# Fitting a nanobody to a peptidase A2 domain, swap by swap

How do you grip a surface that is greasy and charged at once? That was the problem posed by our target, a peptidase A2 domain-containing protein from Cyanophyceae. Its site combined a hydrophobic loop, backbone groups available for hydrogen bonding, and strands carrying positively charged arginines. A binder had to cover the nonpolar parts without leaving the polar ones buried and unpaired.

Here was the target sequence: MPPNATTRQQNGLPYLPITLRYQGQSVTVNGLLDTGAAINVLPYSLGQQLGLNWENKAPISQLAGNLAAFESRGVRLTGIVELFPACRLALAWTRNESVPLILGQVNFFQIFQVCFDGADQFFTLQPKF

And here was the starting nanobody: QVQLVETGGGSVQAGDSLTLSCAASERIDNALYLGWYRQVPGKEREPVAALNLDIGKTNYADSVEGRFTISRDNAKNTMYLRMSSLKPEDTAVYYCAASYIRGDDDLPNYWGQGTQVTVSS

This is the structural model for those sequences.
Amino acid sequence: MPPNATTRQQNGLPYLPITLRYQGQSVTVNGLLDTGAAINVLPYSLGQQLGLNWENKAPISQLAGNLAAFESRGVRLTGIVELFPACRLALAWTRNESVPLILGQVNFFQIFQVCFDGADQFFTLQPKF
Amino acid sequence: QVQLVETGGGSVQAGDSLTLSCAASERIDNALYLGWYRQVPGKEREPVAALNLDIGKTNYADSVEGRFTISRDNAKNTMYLRMSSLKPEDTAVYYCAASYIRGDDDLPNYWGQGTQVTVSS
Repeated sequence: MPPNATTRQQNGLPYLPITLRYQGQSVTVNGLLDTGAAINVLPYSLGQQLGLNWENKAPISQLAGNLAAFESRGVRLTGIVELFPACRLALAWTRNESVPLILGQVNFFQIFQVCFDGADQFFTLQPKF
Repeated sequence: QVQLVETGGGSVQAGDSLTLSCAASERIDNALYLGWYRQVPGKEREPVAALNLDIGKTNYADSVEGRFTISRDNAKNTMYLRMSSLKPEDTAVYYCAASYIRGDDDLPNYWGQGTQVTVSS
């Protein structure tokens, strides 16, 4: 286990509690750590809860996989994870309500080093900011 | 620019208590995040305690849970780390940190210069 990282027990899929913030509104939810996701993905209802305005956001046309069938808009939110200082997240806000909050390559894994131990059912987090 | 200045470090014996202070040059009730980190020479900084001001939640590293308490006094623009039941393993330089939102893409994190805590057995 690397020093100076936080460790989180997982039971099955690697969910991480995260506080998302936009312009004074906050919500704490579980985000799925997904190394196969090219970008962070925000479900529609969470963006509405945070007060995001769909019409004011730029479309994203280059999603892959299950998300390519749904409209998505680029948004930026503040995230607070575990004991670490606040960070900026770039997310695809999607009309798809059948997915959780997804934390993916751009930009979650660019700002956190994450190591998974599937045998012992834990993962570790270390900020790179 | 926010300046953070730690005070209260020193040498104590195992089992003692010590309270660290972190004075801020700007209102800390306007911060999004307040926290304490520590660093043992030759190792990376590690988080110790955090206060998420948006939801009013405190979090602690497992190694200090039940022994350390983060708190603040908004009138003095000061945050605190009360450390009790200190162990030699708590020996480190302690840093305070704060996050503020300044604009759409401006989320500065500020760090203090550190204060040494030494715990002898």

Every structure and outcome here came from a predictive model rather than a measurement, and real binding may differ. Residues were numbered sequentially along each chain, not by an antibody scheme.

Let's get our bearings. The binder's Tyr33, in its first recognition loop, CDR1, lay against target Leu83, Phe84 and Pro85, a stretch that framework residues also touched. In CDR2, Asp54 formed a salt bridge with target Arg21. In CDR3, Leu107 covered target Thr78 and Ala86 through Arg88, while Asp105 paired with target Arg76 and Arg88. A script made each candidate by applying swaps to the best design so far, which I'll call the parent sequence.

## 1. p.Asn109Gly

With p.Asn109Gly, in CDR3, the binder was predicted to bind far worse. Asn109 had only grazed target Pro85, Ala86 and Phe129, yet the glycine version could not be placed on the target with confidence. Such light contacts hardly explained the loss. Glycine makes a backbone more flexible, so perhaps the loop held its shape less well. The starting design remained the parent sequence.

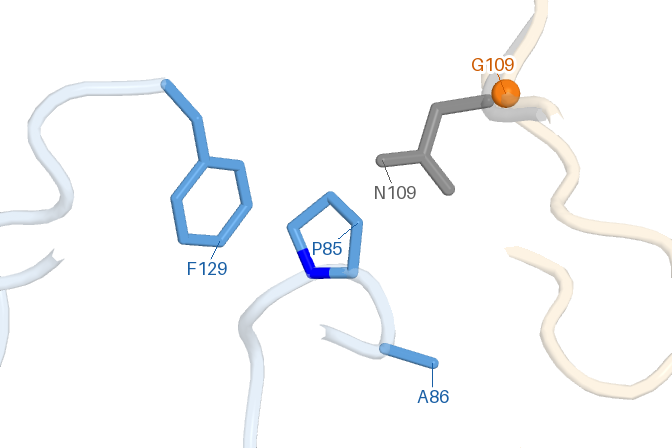
The p.Asn109Gly swap near target Pro85, Ala86 and Phe129, with the old side chain gray, the new residue orange and the target's residues blue. Only one of the repeated predictions is pictured each time, with dashes for its possible hydrogen bonds; the description keeps to bonds found in a majority of the models.

## 2. p.Leu53Thr

Next came p.Leu53Thr, in CDR2, and the predicted effect was positive. Neither leucine nor threonine kept up any contact with the target, although binder Leu32 gained packing against target Thr78. The benefit was presumably indirect, with a smaller, more polar side chain letting the loops settle differently. Thr53 was carried forward.

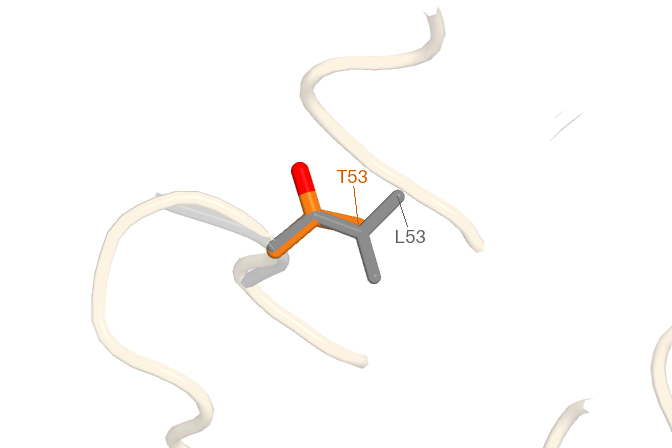
The p.Leu53Thr swap, with no target residue near enough to be drawn.

## 3. p.Asp104Glu

The CDR3 swap p.Asp104Glu left predicted binding about the same. Both residues used their backbone to hydrogen-bond with target Arg88, which probably explained why an extra methylene in the side chain mattered so little. Binder Asp54 lost its packing against target Ser26 at no evident cost. The parent sequence kept Asp104.

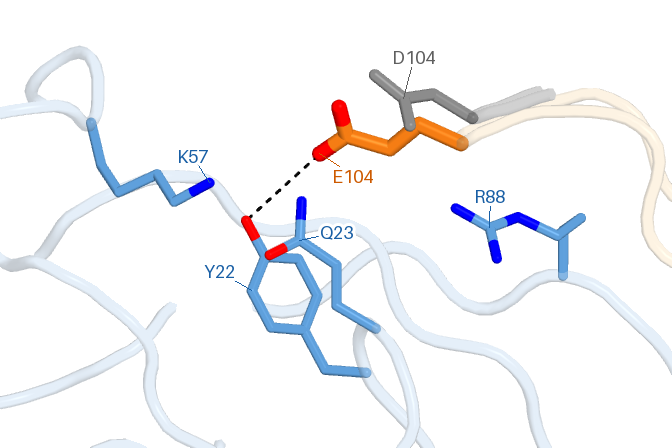
The p.Asp104Glu swap with target Tyr22, Gln23, Lys57 and Arg88.

## 4. p.Leu32Ile, p.Tyr33Leu and p.Asn52Gln

This candidate combined p.Leu32Ile and p.Tyr33Leu in CDR1 with p.Asn52Gln in CDR2, and it was far inferior by the score. Leu32 had rested against target Arg21, Thr78, Ile80 and Ala86, whereas Ile32 merely brushed them. Leu33 only skimmed target Phe84 and Pro85 and lacked tyrosine's hydrogen bond to the backbone of target Leu83. Gln52 preserved asparagine's bond to target Thr19 and its contact with Ile80.

The whole binder shifted, and its Ser99 let go of the backbone of target Ala86. Looser CDR1 packing seemed a likely cause, though this candidate alone could not single out a swap. None was kept.

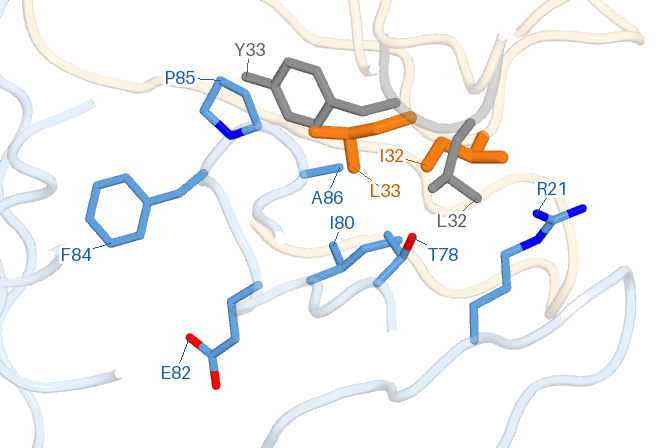
The p.Leu32Ile and p.Tyr33Leu swaps among target residues including Arg21, Ile80, Phe84 and Pro85.

## 5. p.Tyr33Ile, p.Asp104Tyr and p.Leu107Tyr

For p.Tyr33Ile in CDR1, with p.Asp104Tyr and p.Leu107Tyr in CDR3, the predicted effect was strongly negative. Ile33 touched target Ile80 but gave up tyrosine's hold on Leu83 through Pro85. Tyr104 lay against target Gln23, without the backbone bond to Arg88. Tyr107 hydrogen-bonded to target Arg21 and still touched Thr78, but left Ala86 through Arg88.

Binder Tyr37 and Asn109 gained bonds to the target backbone, while Asn52 lost its bond to target Thr19. Apparently the new contacts could not replace the old grip along the loop. The parent sequence stood.

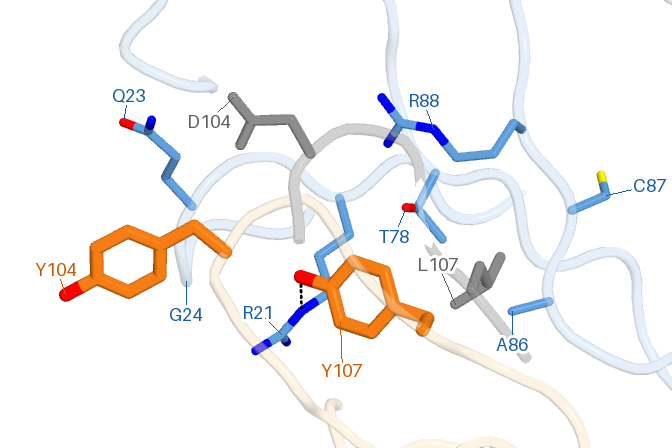
The p.Leu107Tyr and p.Asp104Tyr swaps with target residues including Arg21, Gln23, Thr78 and Arg88.

## 6. p.Asn59Trp

The candidate carrying p.Asn59Trp, in CDR2, was predicted to bind much worse. Asn59 had sat against target Leu83, and you might expect a large hydrophobic ring to suit that neighbour. Yet no reliable arrangement of the complex emerged, perhaps because the indole had too little room. Asn59 stayed.

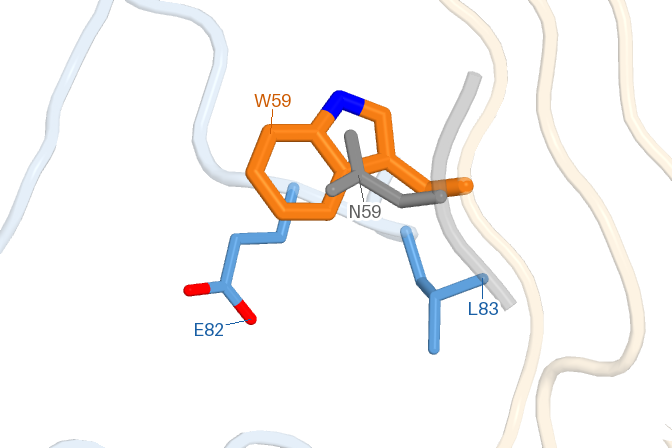
The p.Asn59Trp swap beside target Glu82 and Leu83.

## 7. p.Leu32Arg

Back in CDR1, p.Leu32Arg was roughly level with the parent sequence by the score. Of leucine's partners, Arg32 retained only target Arg21, bringing two positive charges close together. Binder Ser99 gained packing against target Ala86, and binder Asp54 lost its hydrogen bond to target Ser26. Arginines can stack despite their charge, which may have softened the penalty. The swap was not adopted.

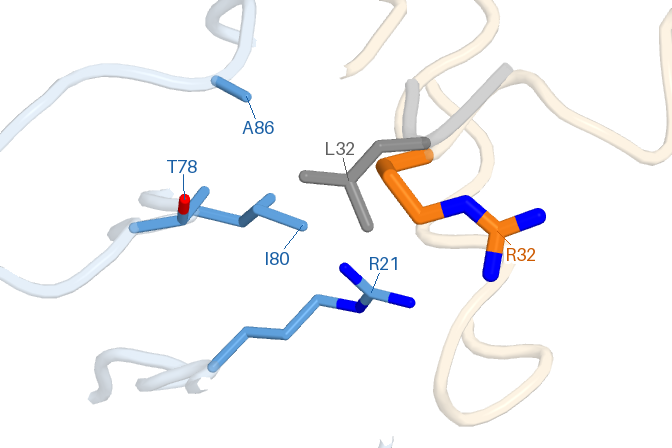
The p.Leu32Arg swap with target Arg21, Thr78, Ile80 and Ala86.

## 8. p.Leu32Ile, p.Tyr33His and p.Ile55Pro

Together, p.Leu32Ile and p.Tyr33His in CDR1 and p.Ile55Pro in CDR2 had a negative predicted effect. Ile32 held only target Ala86. His33 kept a ring against target Phe84 and Pro85, bonding to the backbone of Phe84 instead of Leu83. Pro55 settled against target Thr19, which isoleucine had scarcely reached.

Binder Tyr37, Asn109 and Trp111 gained contacts along the target loop, but Asn52 lost its bond to target Thr19 and Leu107 came away from target Arg88. With so much exchanged, no single swap could be blamed, and all were dropped.

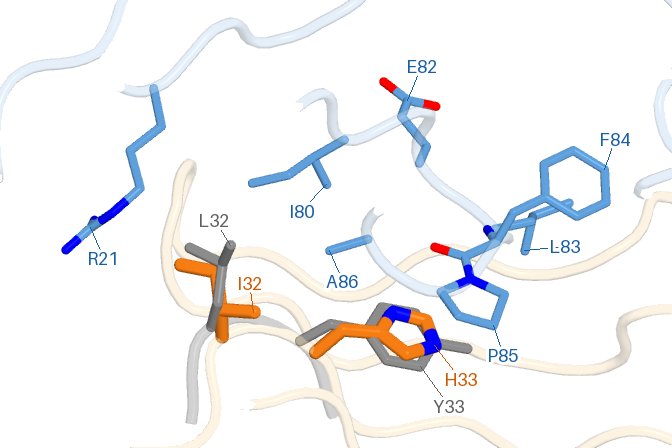
The p.Tyr33His and p.Leu32Ile swaps with target Arg21, Ile80 and Glu82 through Ala86.

## 9. p.Leu32Tyr

On its own, p.Leu32Tyr was far inferior by the score. Leucine had fitted among target Arg21, Thr78, Ile80 and Ala86, but with tyrosine in this CDR1 position the model found no convincing placement. Remember that arginine had been tolerated here. I would infer that a flexible chain could bend out of the way where a broad, rigid ring could not. The parent sequence was unchanged.

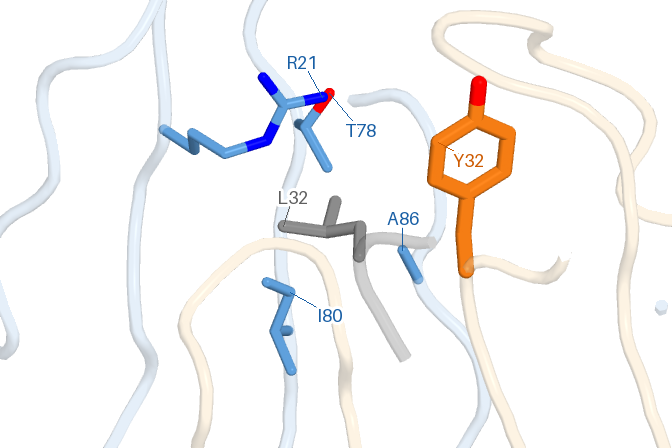
The p.Leu32Tyr swap with target Arg21, Thr78, Ile80 and Ala86.

## 10. p.Leu32Ile, p.Tyr33Phe and p.Asn52Gln

With p.Leu32Ile, p.Tyr33Phe and p.Asn52Gln, the nanobody was predicted to bind better. Phe33 spread across target Ile80, Leu83, Phe84 and Pro85. It had no hydroxyl for the backbone of target Leu83, but framework Tyr37 supplied a bond there. Ile32 touched target Arg21 and Ala86, and Gln52 maintained the contacts with target Thr19 and Ile80.

Now recall candidate 4, which differed only in having leucine at position 33. That pair isolated the position: phenylalanine was strongly favored over leucine, probably because its flat ring covered the hydrophobic patch more fully. All three swaps entered the parent sequence.

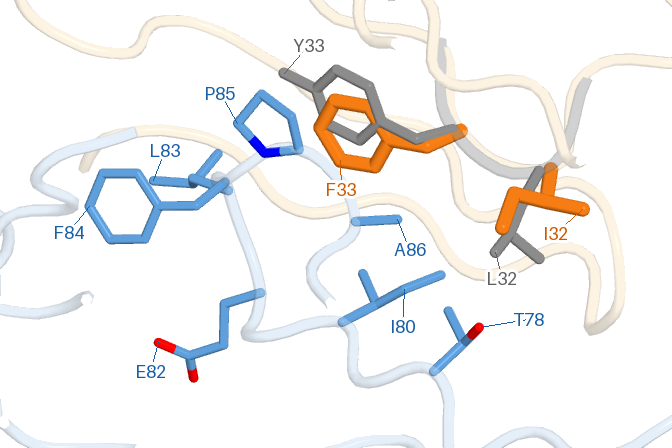
The p.Tyr33Phe and p.Leu32Ile swaps with target Thr78, Ile80 and Glu82 through Ala86.

## 11. p.Gln52Arg and p.Ser99Asp

Pairing p.Gln52Arg in CDR2 with p.Ser99Asp in CDR3 had a large negative predicted effect. Gln52 had hydrogen-bonded to target Thr19, and Ser99 to the backbone of target Ala86, but the new candidate gave no trustworthy complex. Both swaps put a larger, charged group at an uncharged contact, where shedding water could be costly. Either might have been responsible, and neither was retained.

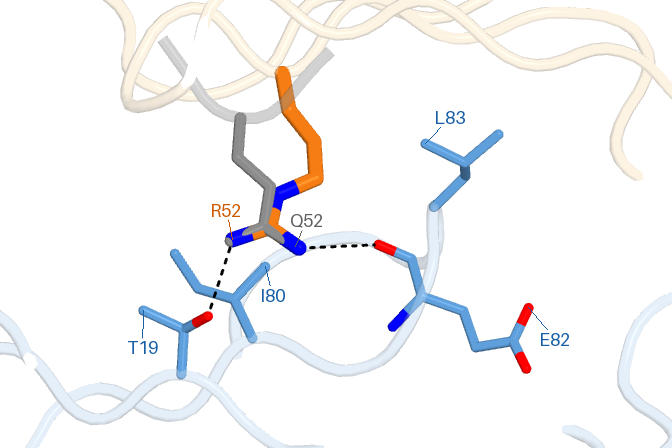
The p.Gln52Arg swap with target Thr19, Ile80, Glu82 and Leu83.

## 12. p.Ser99Asp and p.Leu107Gln

Within CDR3, p.Ser99Asp and p.Leu107Gln gave a candidate predicted to bind far worse. Asp99 kept the bond to the backbone of target Ala86 and also touched Pro85. Gln107 hydrogen-bonded to target Thr78 but surrendered leucine's packing against Thr78, Ala86, Cys87 and Arg88. Binder Ile32 also lost target Ala86.

Trading broad nonpolar contact for a hydrogen bond looked costly, although Asp99, shared with the previous candidate, remained a suspect too. The parent sequence carried on.

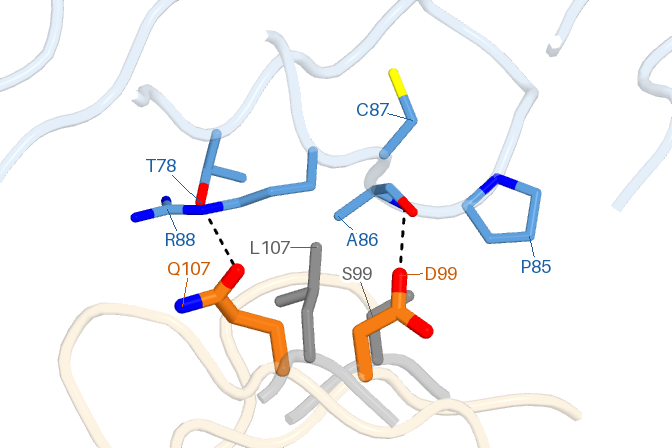
The p.Leu107Gln and p.Ser99Asp swaps with target Thr78 and Pro85 through Arg88.

## 13. p.Ile32Leu, p.Asp54Pro and p.Ile55Val

The CDR1 reversion p.Ile32Leu, joined by p.Asp54Pro and p.Ile55Val in CDR2, was greatly inferior by the score. The binder's position on the target became uncertain. Leucine had served at position 32 before, and Ile55 had made only glancing contacts, so suspicion fell on Pro54. It removed the charge that paired with target Arg21 and may have distorted the loop, but it was never tested alone. These swaps were discarded.

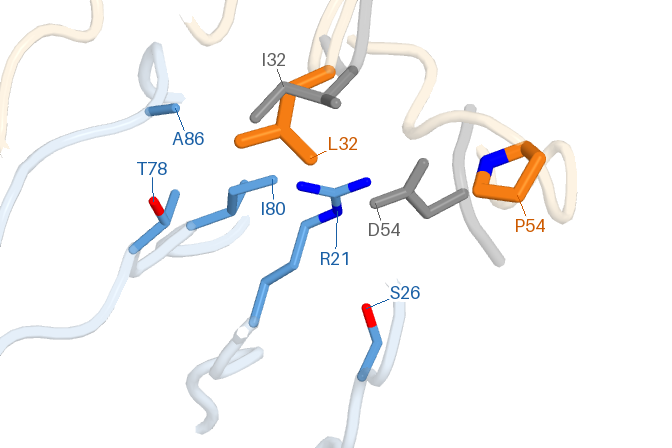
The p.Ile32Leu and p.Asp54Pro swaps, overlaid on the earlier design's pose, with target Arg21, Ser26, Thr78, Ile80 and Ala86.

## 14. p.Phe33Tyr

Restoring the hydroxyl with p.Phe33Tyr had an essentially neutral predicted effect. Tyr33 covered the same target residues as phenylalanine and regained the bond to the backbone of target Leu83, while binder Tyr37 lost it. So the ring seemed to matter more than which residue supplied the bond. This also suggested that candidate 10 owed its gain to Ile32, Gln52 or both. Phe33 was retained.

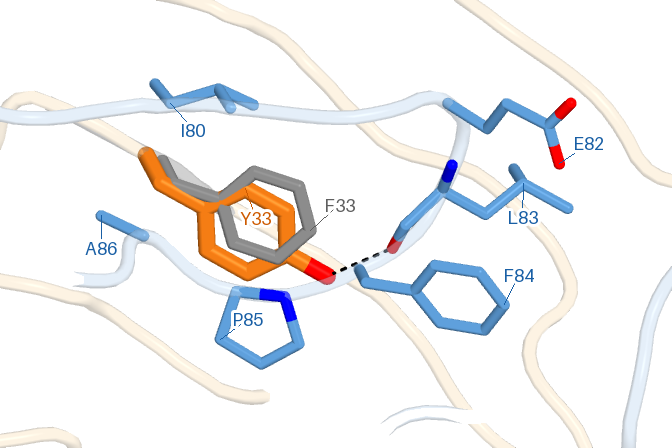
The p.Phe33Tyr swap with target Ile80 and Glu82 through Ala86.

## 15. p.Leu107Val and p.Pro108Tyr

The adjacent CDR3 swaps p.Leu107Val and p.Pro108Tyr were together superior by the score. Valine, though smaller, still covered target Thr78, Ala86, Cys87 and Arg88. Position 108 made no lasting target contact before or after. Binder Ile101 gained packing against target Thr78, while binder Asp105 lost its salt bridge to target Arg76. Replacing proline may have let the loop reseat around a compact valine, but the two contributions could not be separated. Both swaps were kept.

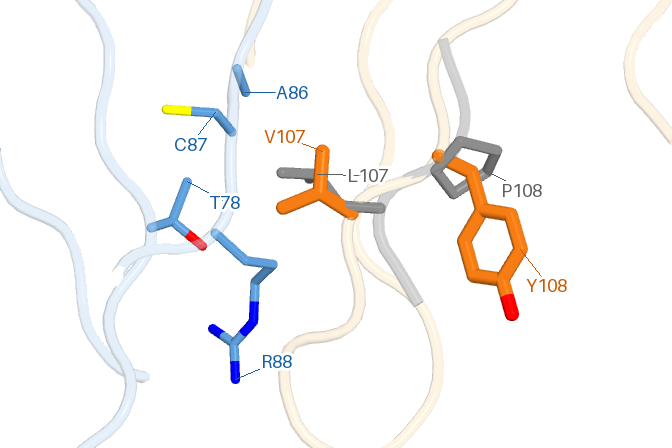
The p.Leu107Val and p.Pro108Tyr swaps with target Thr78, Ala86, Cys87 and Arg88.

## What this target wanted from a binder

Candidate 15 was the best overall, with this sequence: QVQLVETGGGSVQAGDSLTLSCAASERIDNAIFLGWYRQVPGKEREPVAALQTDIGKTNYADSVEGRFTISRDNAKNTMYLRMSSLKPEDTAVYYCAASYIRGDDDVYNYWGQGTQVTVSS

It carried p.Leu32Ile, p.Tyr33Phe, p.Asn52Gln, p.Leu53Thr, p.Leu107Val and p.Pro108Tyr. Its interface was modelled with confidence, and it was predicted to bind far better than the starting nanobody.

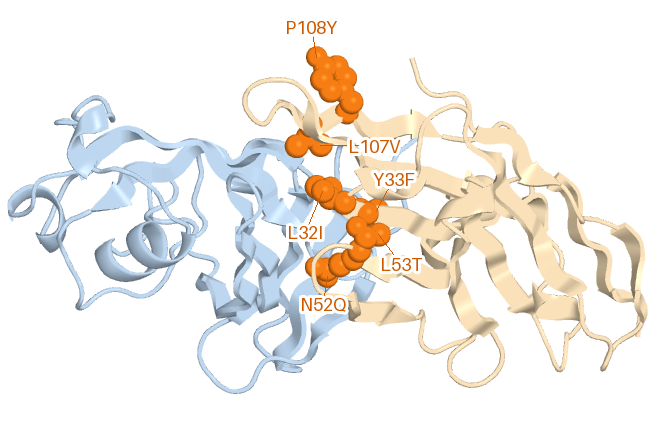
The whole final complex, with the target pale blue, the binder pale orange and the side chains that differ from the start as orange spheres.

So what should you take home? The predictions favored two nonpolar anchors on the binder: phenylalanine or tyrosine at 33, over target Ile80 and Leu83 through Pro85, and valine or leucine at 107, against target Thr78 and Ala86 through Arg88. Binder position 32 accepted leucine, isoleucine and even arginine.

Around those anchors, the favored designs kept an amide at 52 for target Thr19, aspartate at 54 for target Arg21, and a small asparagine at 59 beside target Leu83. In the final model, binder Tyr37, Ser99 and Asn109 bonded to the target loop's backbone. Positions 53 and 108 changed in improved candidates without steadily touching the target, so the interface's neighbours deserved attention too.

The predictions disfavored tyrosine at 32, tryptophan at 59 and glycine at 109, each tested alone, and leucine at 33 in a matched comparison. More tentatively, because they came with other swaps, they argued against isoleucine or histidine at 33, arginine at 52, proline at 54, aspartate at 99, and glutamine or tyrosine at 107. Overall, they favored close nonpolar packing along the target's hydrophobic loop, with polar partners for its backbone.